The starting design is an 80-residue minibinder set against a peptidylprolyl isomerase from leotiomyceta, whose sequence here may be just one domain of the protein.

Starting design: QPISAADRETVRRMRAAMASKGWDVSGQSDEDLGRRLREVRRRYRIMQYPNYSDDQIKSLARVVIADIRGESPDDPAYYQ

Target: MASKALSFFSRPGPGLRTSLSTPTSKPTTTRTFSQSAFRMGVTKTQISAGNGVDKPKAGDQITMEYTGNLYDPNAPGGKGKQFDSSVGRGDFKTKIGVGQLIKGWDEGIIETDGGMTLGEKATLLITGDYAYGDRGFPGLIPANATLIFDVQLKAINDKKM

Folding the sequences together gives this model.
Amino acid sequence: MASKALSFFSRPGPGLRTSLSTPTSKPTTTRTFSQSAFRMGVTKTQISAGNGVDKPKAGDQITMEYTGNLYDPNAPGGKGKQFDSSVGRGDFKTKIGVGQLIKGWDEGIIETDGGMTLGEKATLLITGDYAYGDRGFPGLIPANATLIFDVQLKAINDKKM
Amino acid sequence: QPISAADRETVRRMRAAMASKGWDVSGQSDEDLGRRLREVRRRYRIMQYPNYSDDQIKSLARVVIADIRGESPDDPAYYQ
Repeated sequence: MASKALSFFSRPGPGLRTSLSTPTSKPTTTRTFSQSAFRMGVTKTQISAGNGVDKPKAGDQITMEYTGNLYDPNAPGGKGKQFDSSVGRGDFKTKIGVGQLIKGWDEGIIETDGGMTLGEKATLLITGDYAYGDRGFPGLIPANATLIFDVQLKAINDKKM
Repeated sequence: QPISAADRETVRRMRAAMASKGWDVSGQSDEDLGRRLREVRRRYRIMQYPNYSDDQIKSLARVVIADIRGESPDDPAYYQ
């Protein structure tokens, strides 16, 4: 696995510089293009914008609303079985960026696409290695499961949306 | 260590789930089960809630009983 696990295309970073020249790109036809479209980690799709300015940092307490489903490409919106949700249970407060949660939350909220801002709603698609990994959670989340979360960042420390 | 009110309720629900499966934990105190619950949450990075869903309680119960018995929570016997 090269994206971090899997290389680009070969190569290196930009490393290859020179000129490569060449614009171009071949479509790589060459091999596994479908693999190159696969992204490891977390992909964020914004549902609605936040305030554009207030972003959480590692160590902040954040307040979230969320619903988590197993990813199922054959289900509407990719949302298979729901395994957890804060809806109806009170908003979820947690430290972010400190390894207390699955990696896809720490990264998806703080870093992906420049990070979430206060009030933002987004969908996080999180591959198994950024979620519960080989272990999964027995009886609830299968090993290596890709997860899909709808989230809203409702507060950063004492600052509320 | 003292067990919080929320964790005591989670333990009560786990005991009920275990009893419904015939998994005997009568020799474990609420404090013992609470300690294992906290370890399982840390090990699996589980969100800490006072009011887990029934499916979450069943999964927590399975992991906790397997831990007590020194077995894998993936053992098919825990899914019958």

The loop between the binder's second and third helices lies across an aromatic patch formed by target Y66, F92 and W105. The helices themselves meet the target loop running from R135 to L140, which the binder's tail also reaches. Every structure and outcome here comes from computer prediction, with nothing measured at the bench.

What happens with D55→Y, in the binder's third helix?

Result: A large predicted loss. The aspartate only grazes target L140, yet with tyrosine the binder can no longer be placed with confidence. The ring may be too bulky, or the negative charge may matter, but that faint contact cannot tell us which. The starting design remains our reference, the best so far, against which each new design is judged.

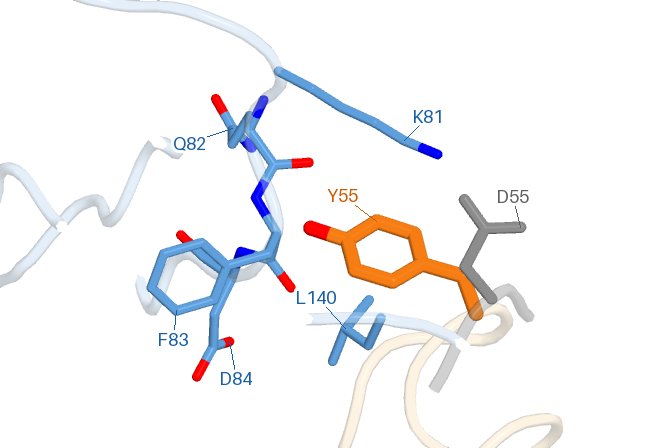
D55→Y near target K81, D84 and L140, with the old side chain in gray, the new one in orange and target residues in blue. Here and below, any dashes link polar atoms that lie close in one sampled model; the text counts only contacts that most of the models share.

How does Y49→M fare in the binder's connecting loop?

Result: Essentially no predicted change. Tyrosine lies against target Y66, S86, R89 and F92, while methionine keeps only F92. Since the other contacts go at no apparent cost, the tyrosine ring seems dispensable. The reference keeps Y49.

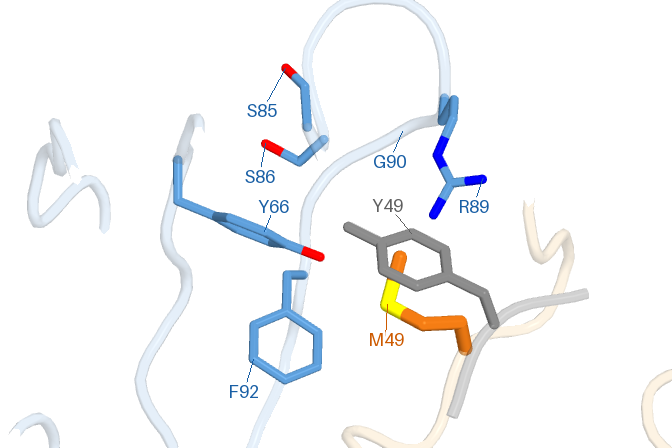
Y49→M beside target Y66, S86, R89 and F92.

What about L60→M, which puts a more flexible chain in the third helix?

Result: The prediction holds level. Both side chains rest on target F137. Elsewhere, binder M47 reaches target F149 while binder V63 leaves target F137, perhaps an even trade. L60 stays.

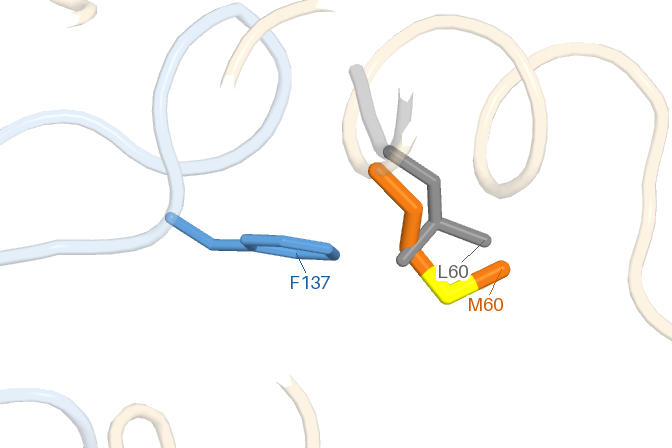
L60→M next to target F137.

What does a positive charge do in the connecting loop, with M47→R?

Result: The predicted loss is large. Methionine nestles among target Y66, F92 and W105, whereas the arginine design has no reliable placement. A likely reason is that this nonpolar pocket offers too little to repay stripping water from a charged group. The change is dropped.

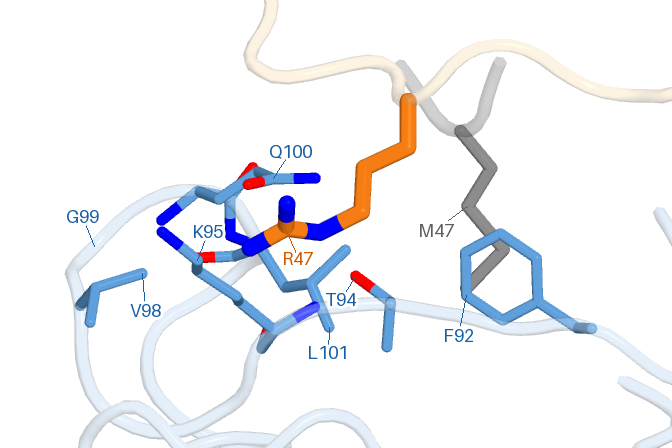
M47→R, with the variant laid onto the earlier design's pose, near target F92, Q100 and L101.

Suppose the second helix takes an aromatic ring, V40→F?

Result: This brings a predicted loss. Neither side chain touches the target consistently, but the backbone of binder R43 loses its hydrogen bond to target R135. The larger residue may disturb how the end of the helix sits. We keep valine.

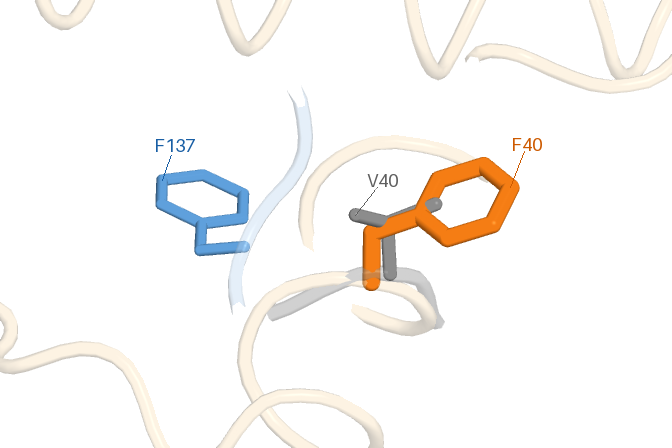
V40→F with target F137.

And the same exchange in the third helix, V63→F?

Result: A large loss is predicted. Valine fits against target F137 and P138, and with phenylalanine the binder's position becomes uncertain. Both residues are hydrophobic, so the trouble is probably size or shape. V63 is retained.

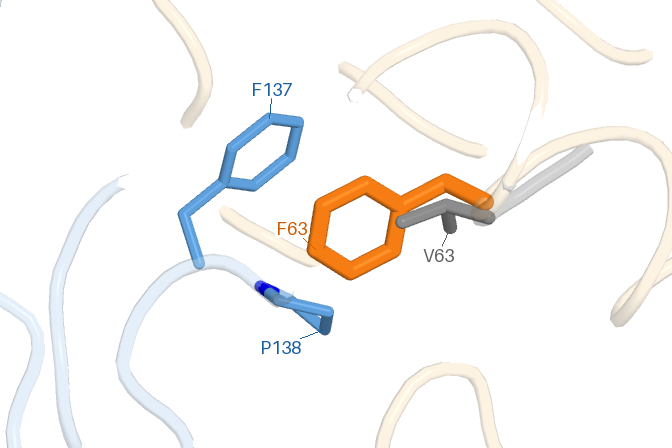
V63→F, with the variant overlaid on the earlier design's pose, beside target F137 and P138.

How does the connecting loop respond to M47→I?

Result: With a predicted loss, milder than for arginine. Isoleucine keeps target F92 and finds L101, but gives up Y66 and W105, and binder V63 slips off target F137. Being nonpolar is apparently not enough here: methionine's longer, unbranched chain seems to reach rings that isoleucine cannot. M47 stays.

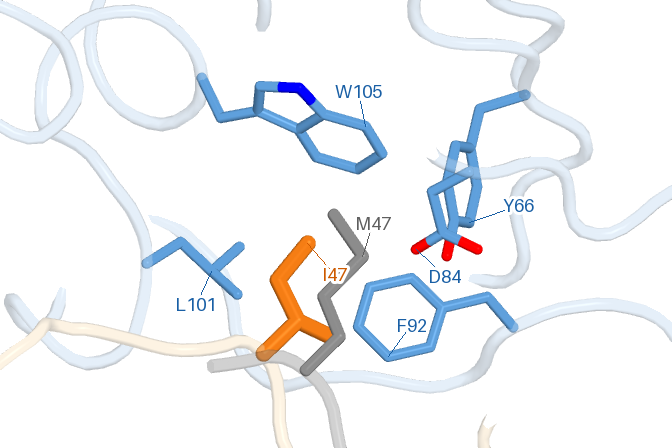
M47→I among target Y66, F92, L101 and W105.

What comes of lengthening an acidic side chain in the third helix, D67→E?

Result: A predicted gain. Neither aspartate nor glutamate makes a lasting contact with the target, so the contacts leave this unexplained. The design with E67 becomes the reference.

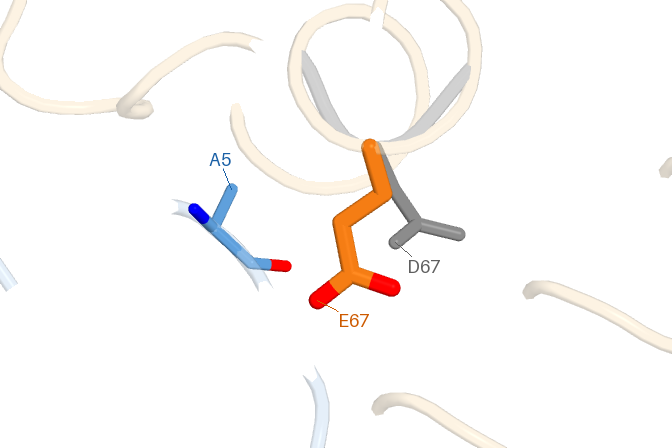
D67→E, with the old binder laid onto the new pose and target A5 drawn.

What if that same position turns nonpolar, E67→V?

Result: The design suffers a large predicted loss. Valine has no stable target contact either, but binder Y49 loses a hydrogen bond to the backbone of target G90. The effect may be indirect. Glutamate suits a helix better than aspartate or valine does, and valine also removes the charge the other two share. E67 is carried forward.

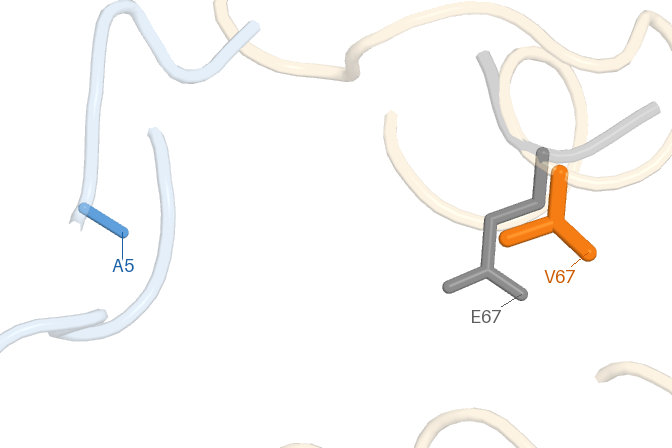
E67→V shown with target A5.

Near the start of the third helix, what does Q56→M do?

Result: It yields a predicted gain. In the reference, glutamine hydrogen-bonds to target D84 and R89. Methionine instead settles against target F137 and L140, and binder Y49 acquires a hydrogen bond to the backbone of target R89. Covering nonpolar surface may be worth more here than polar bonds for which water competes. M56 joins E67 in the reference.

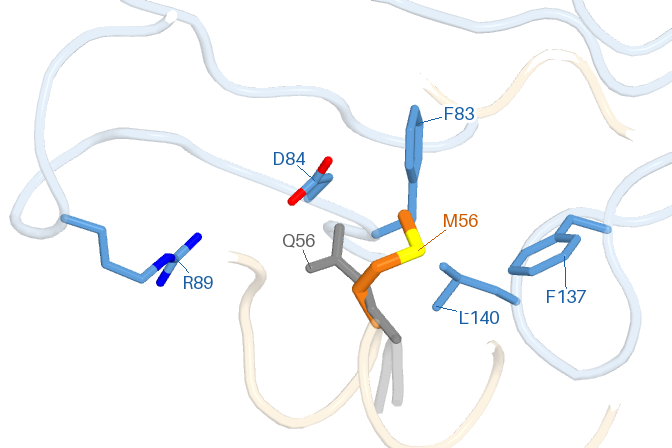
Q56→M amid target D84, R89, F137 and L140.

Out in the binder's tail, what follows from P73→Q?

Result: A predicted loss. Proline leans on target P138, while glutamine finds no regular partner. Binder Y79 also loses both its packing against target G139 and its hydrogen bond to that residue's backbone, and binder R43 comes close to the similarly charged target R135. Proline's rigidity plausibly holds the tail in place, and it stays.

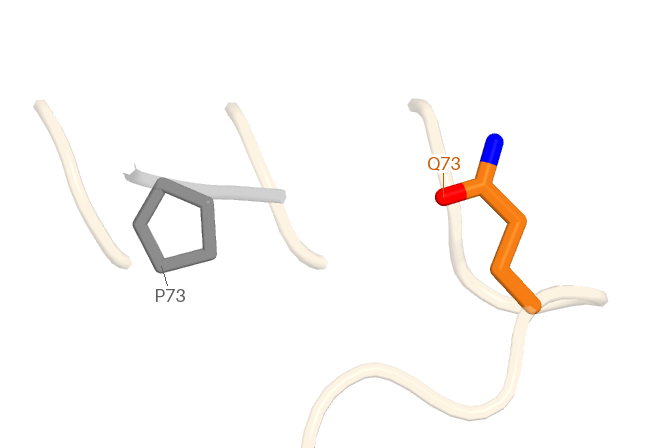
P73→Q, with the old binder laid onto the new pose and no target residue near enough to draw.

Back in the connecting loop, how does one polar residue do in place of another, N51→S?

Result: The prediction shows a large loss. Asparagine lies along target R89 and hydrogen-bonds to its backbone, whereas serine only brushes it. Serine can form hydrogen bonds too, but it is probably too short to make this one. The reference keeps N51.

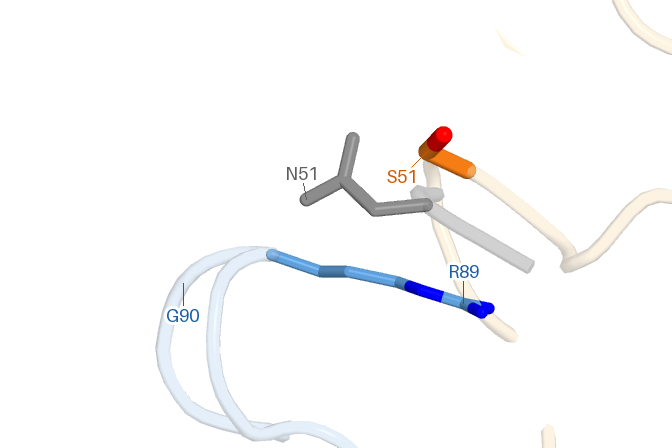
N51→S beside target R89 and G90.

Returning to binder position 49, what do you expect from Y49→I?

Result: A gain is predicted. Isoleucine gives up tyrosine's hydrogen bonds to the backbone of target R89 and G90, but still touches S86, R89 and F92, and adds Y66, which tyrosine no longer reaches in the reference. Nearby, the backbone of binder R45 bonds to target Y132, binder M47 meets target F149, and binder P50 meets target G90, although binder N51 loses its bond to the backbone of target R89.

A compact, branched residue may let the whole loop seat better. Methionine, tried in an earlier reference, touched only target F92 and brought no such benefit. I49 enters the reference alongside M56 and E67.

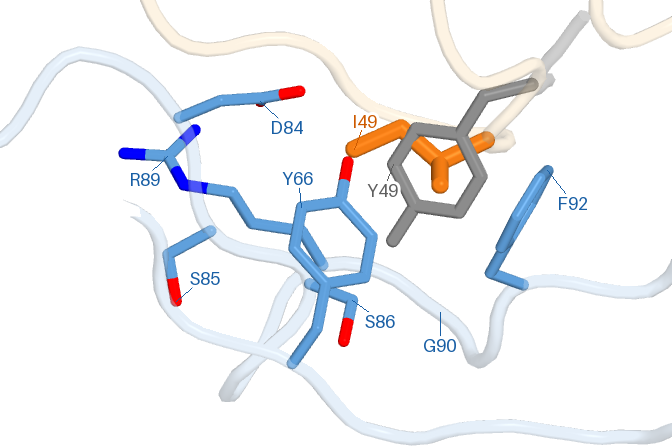
Y49→I with target Y66, S86, R89, G90 and F92.

What happens when the third helix carries L60→Y?

Result: No appreciable predicted difference. Tyrosine contacts target F137 as leucine does, though binder R45 comes away from target L101 and I102. With methionine also neutral, this position seems to accept various sizeable side chains that can cover the target's ring. Leucine remains.

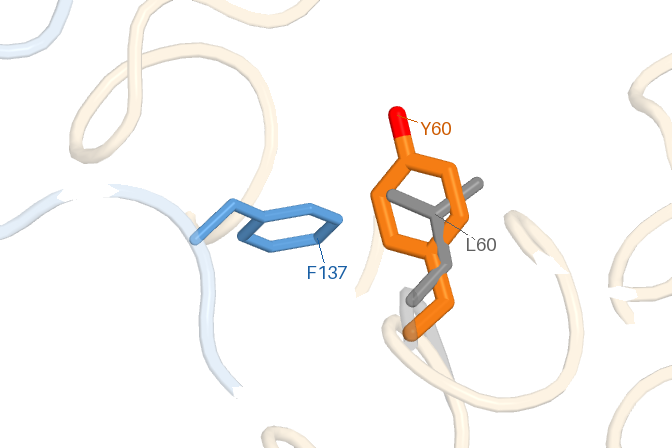
L60→Y next to target F137.

One helical turn earlier, how does M56→F turn out?

Result: As a large predicted loss. Methionine now touches target D84, F137 and L140, and phenylalanine keeps these and adds F83. But the binder shifts: its V40 leaves target F137, and its R45 leaves target L101 and I102. New contacts from binder M47 to target L101 and from binder S53 to target D84 evidently do not compensate. The rigid ring may displace the binder where flexible methionine can adapt, so more contacts at one residue need not mean a better overall fit. M56 stays.

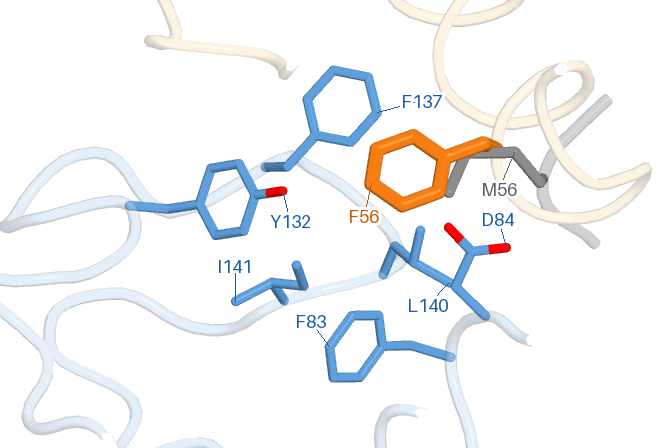
M56→F among target F83, D84, F137 and L140.

Where the connecting loop approaches the third helix, what does S53→L bring?

Result: A predicted gain. Serine scarcely reaches target R89, while leucine spreads across Q82, F83, D84 and R89. Even polar and charged residues have carbon surfaces, and covering these probably accounts for the benefit. It comes despite binder I49 losing touch with target R89 and binder R13 approaching that same positive charge. L53 is added to the reference.

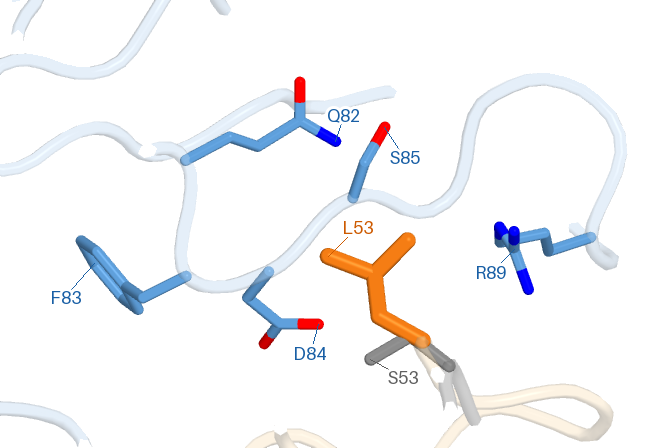
S53→L beside target Q82, F83, D84 and R89.

And what of S59→Y, in the third helix?

Result: Here the prediction is a loss. Serine tucks against target F137 and L140 and hydrogen-bonds to the backbone of P138. Tyrosine keeps only the F137 contact and bonds to target R135 instead.

Its neighbours rearrange. Binder R62 and Y79 pick up target P138, and binder D74 forms a salt bridge with target R135, but binder V40, R43 and Y44 lose their respective links to target F137, R135 and P138. The small serine seems to allow a closer fit of both helices around this target loop, so it is kept.

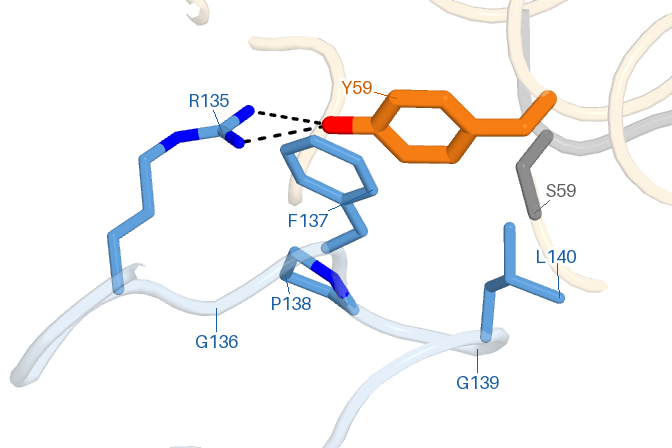
S59→Y with target R135, F137, P138 and L140.

The best design overall combines Y49→I, S53→L, Q56→M and D67→E. It shows a large predicted gain over the start, and its interface is modelled with confidence.

Final design: QPISAADRETVRRMRAAMASKGWDVSGQSDEDLGRRLREVRRRYRIMQIPNYLDDMIKSLARVVIAEIRGESPDDPAYYQ

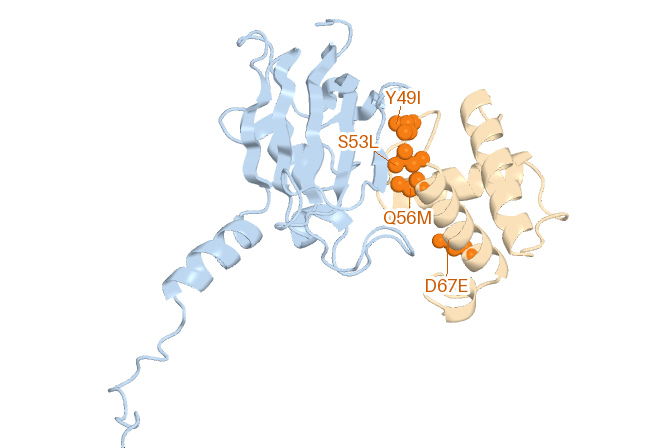
The whole final complex, with the target in pale blue, the binder in pale orange and the side chains that differ from the start as orange spheres.

So what does this target want from a binder? At the target's aromatic pocket of Y66, F92, W105 and F149, the predictions favor a long, flexible, nonpolar methionine at binder position 47, with a compact isoleucine beside it at 49. Further along the binder's loop, they favor asparagine at 51 against target R89 and leucine at 53 over target Q82 to D84.

Around target F137, P138 and L140, they favor methionine at binder position 56, a small serine at 59 and valine at 63, with proline at 73 in the tail. Binder position 60 is more forgiving, accepting leucine, methionine or tyrosine. Two acidic binder residues are also preferred: D55, which forms a salt bridge with target K81 in the final model, and E67, whose contribution appears indirect.

The predictions argue against aromatic bulk at binder positions 40, 55, 56, 59 and 63, arginine or isoleucine at 47, shortening 51 to serine, valine at 67 and glutamine at 73. They reward added nonpolar contact where its shape leaves the rest of the binder well seated.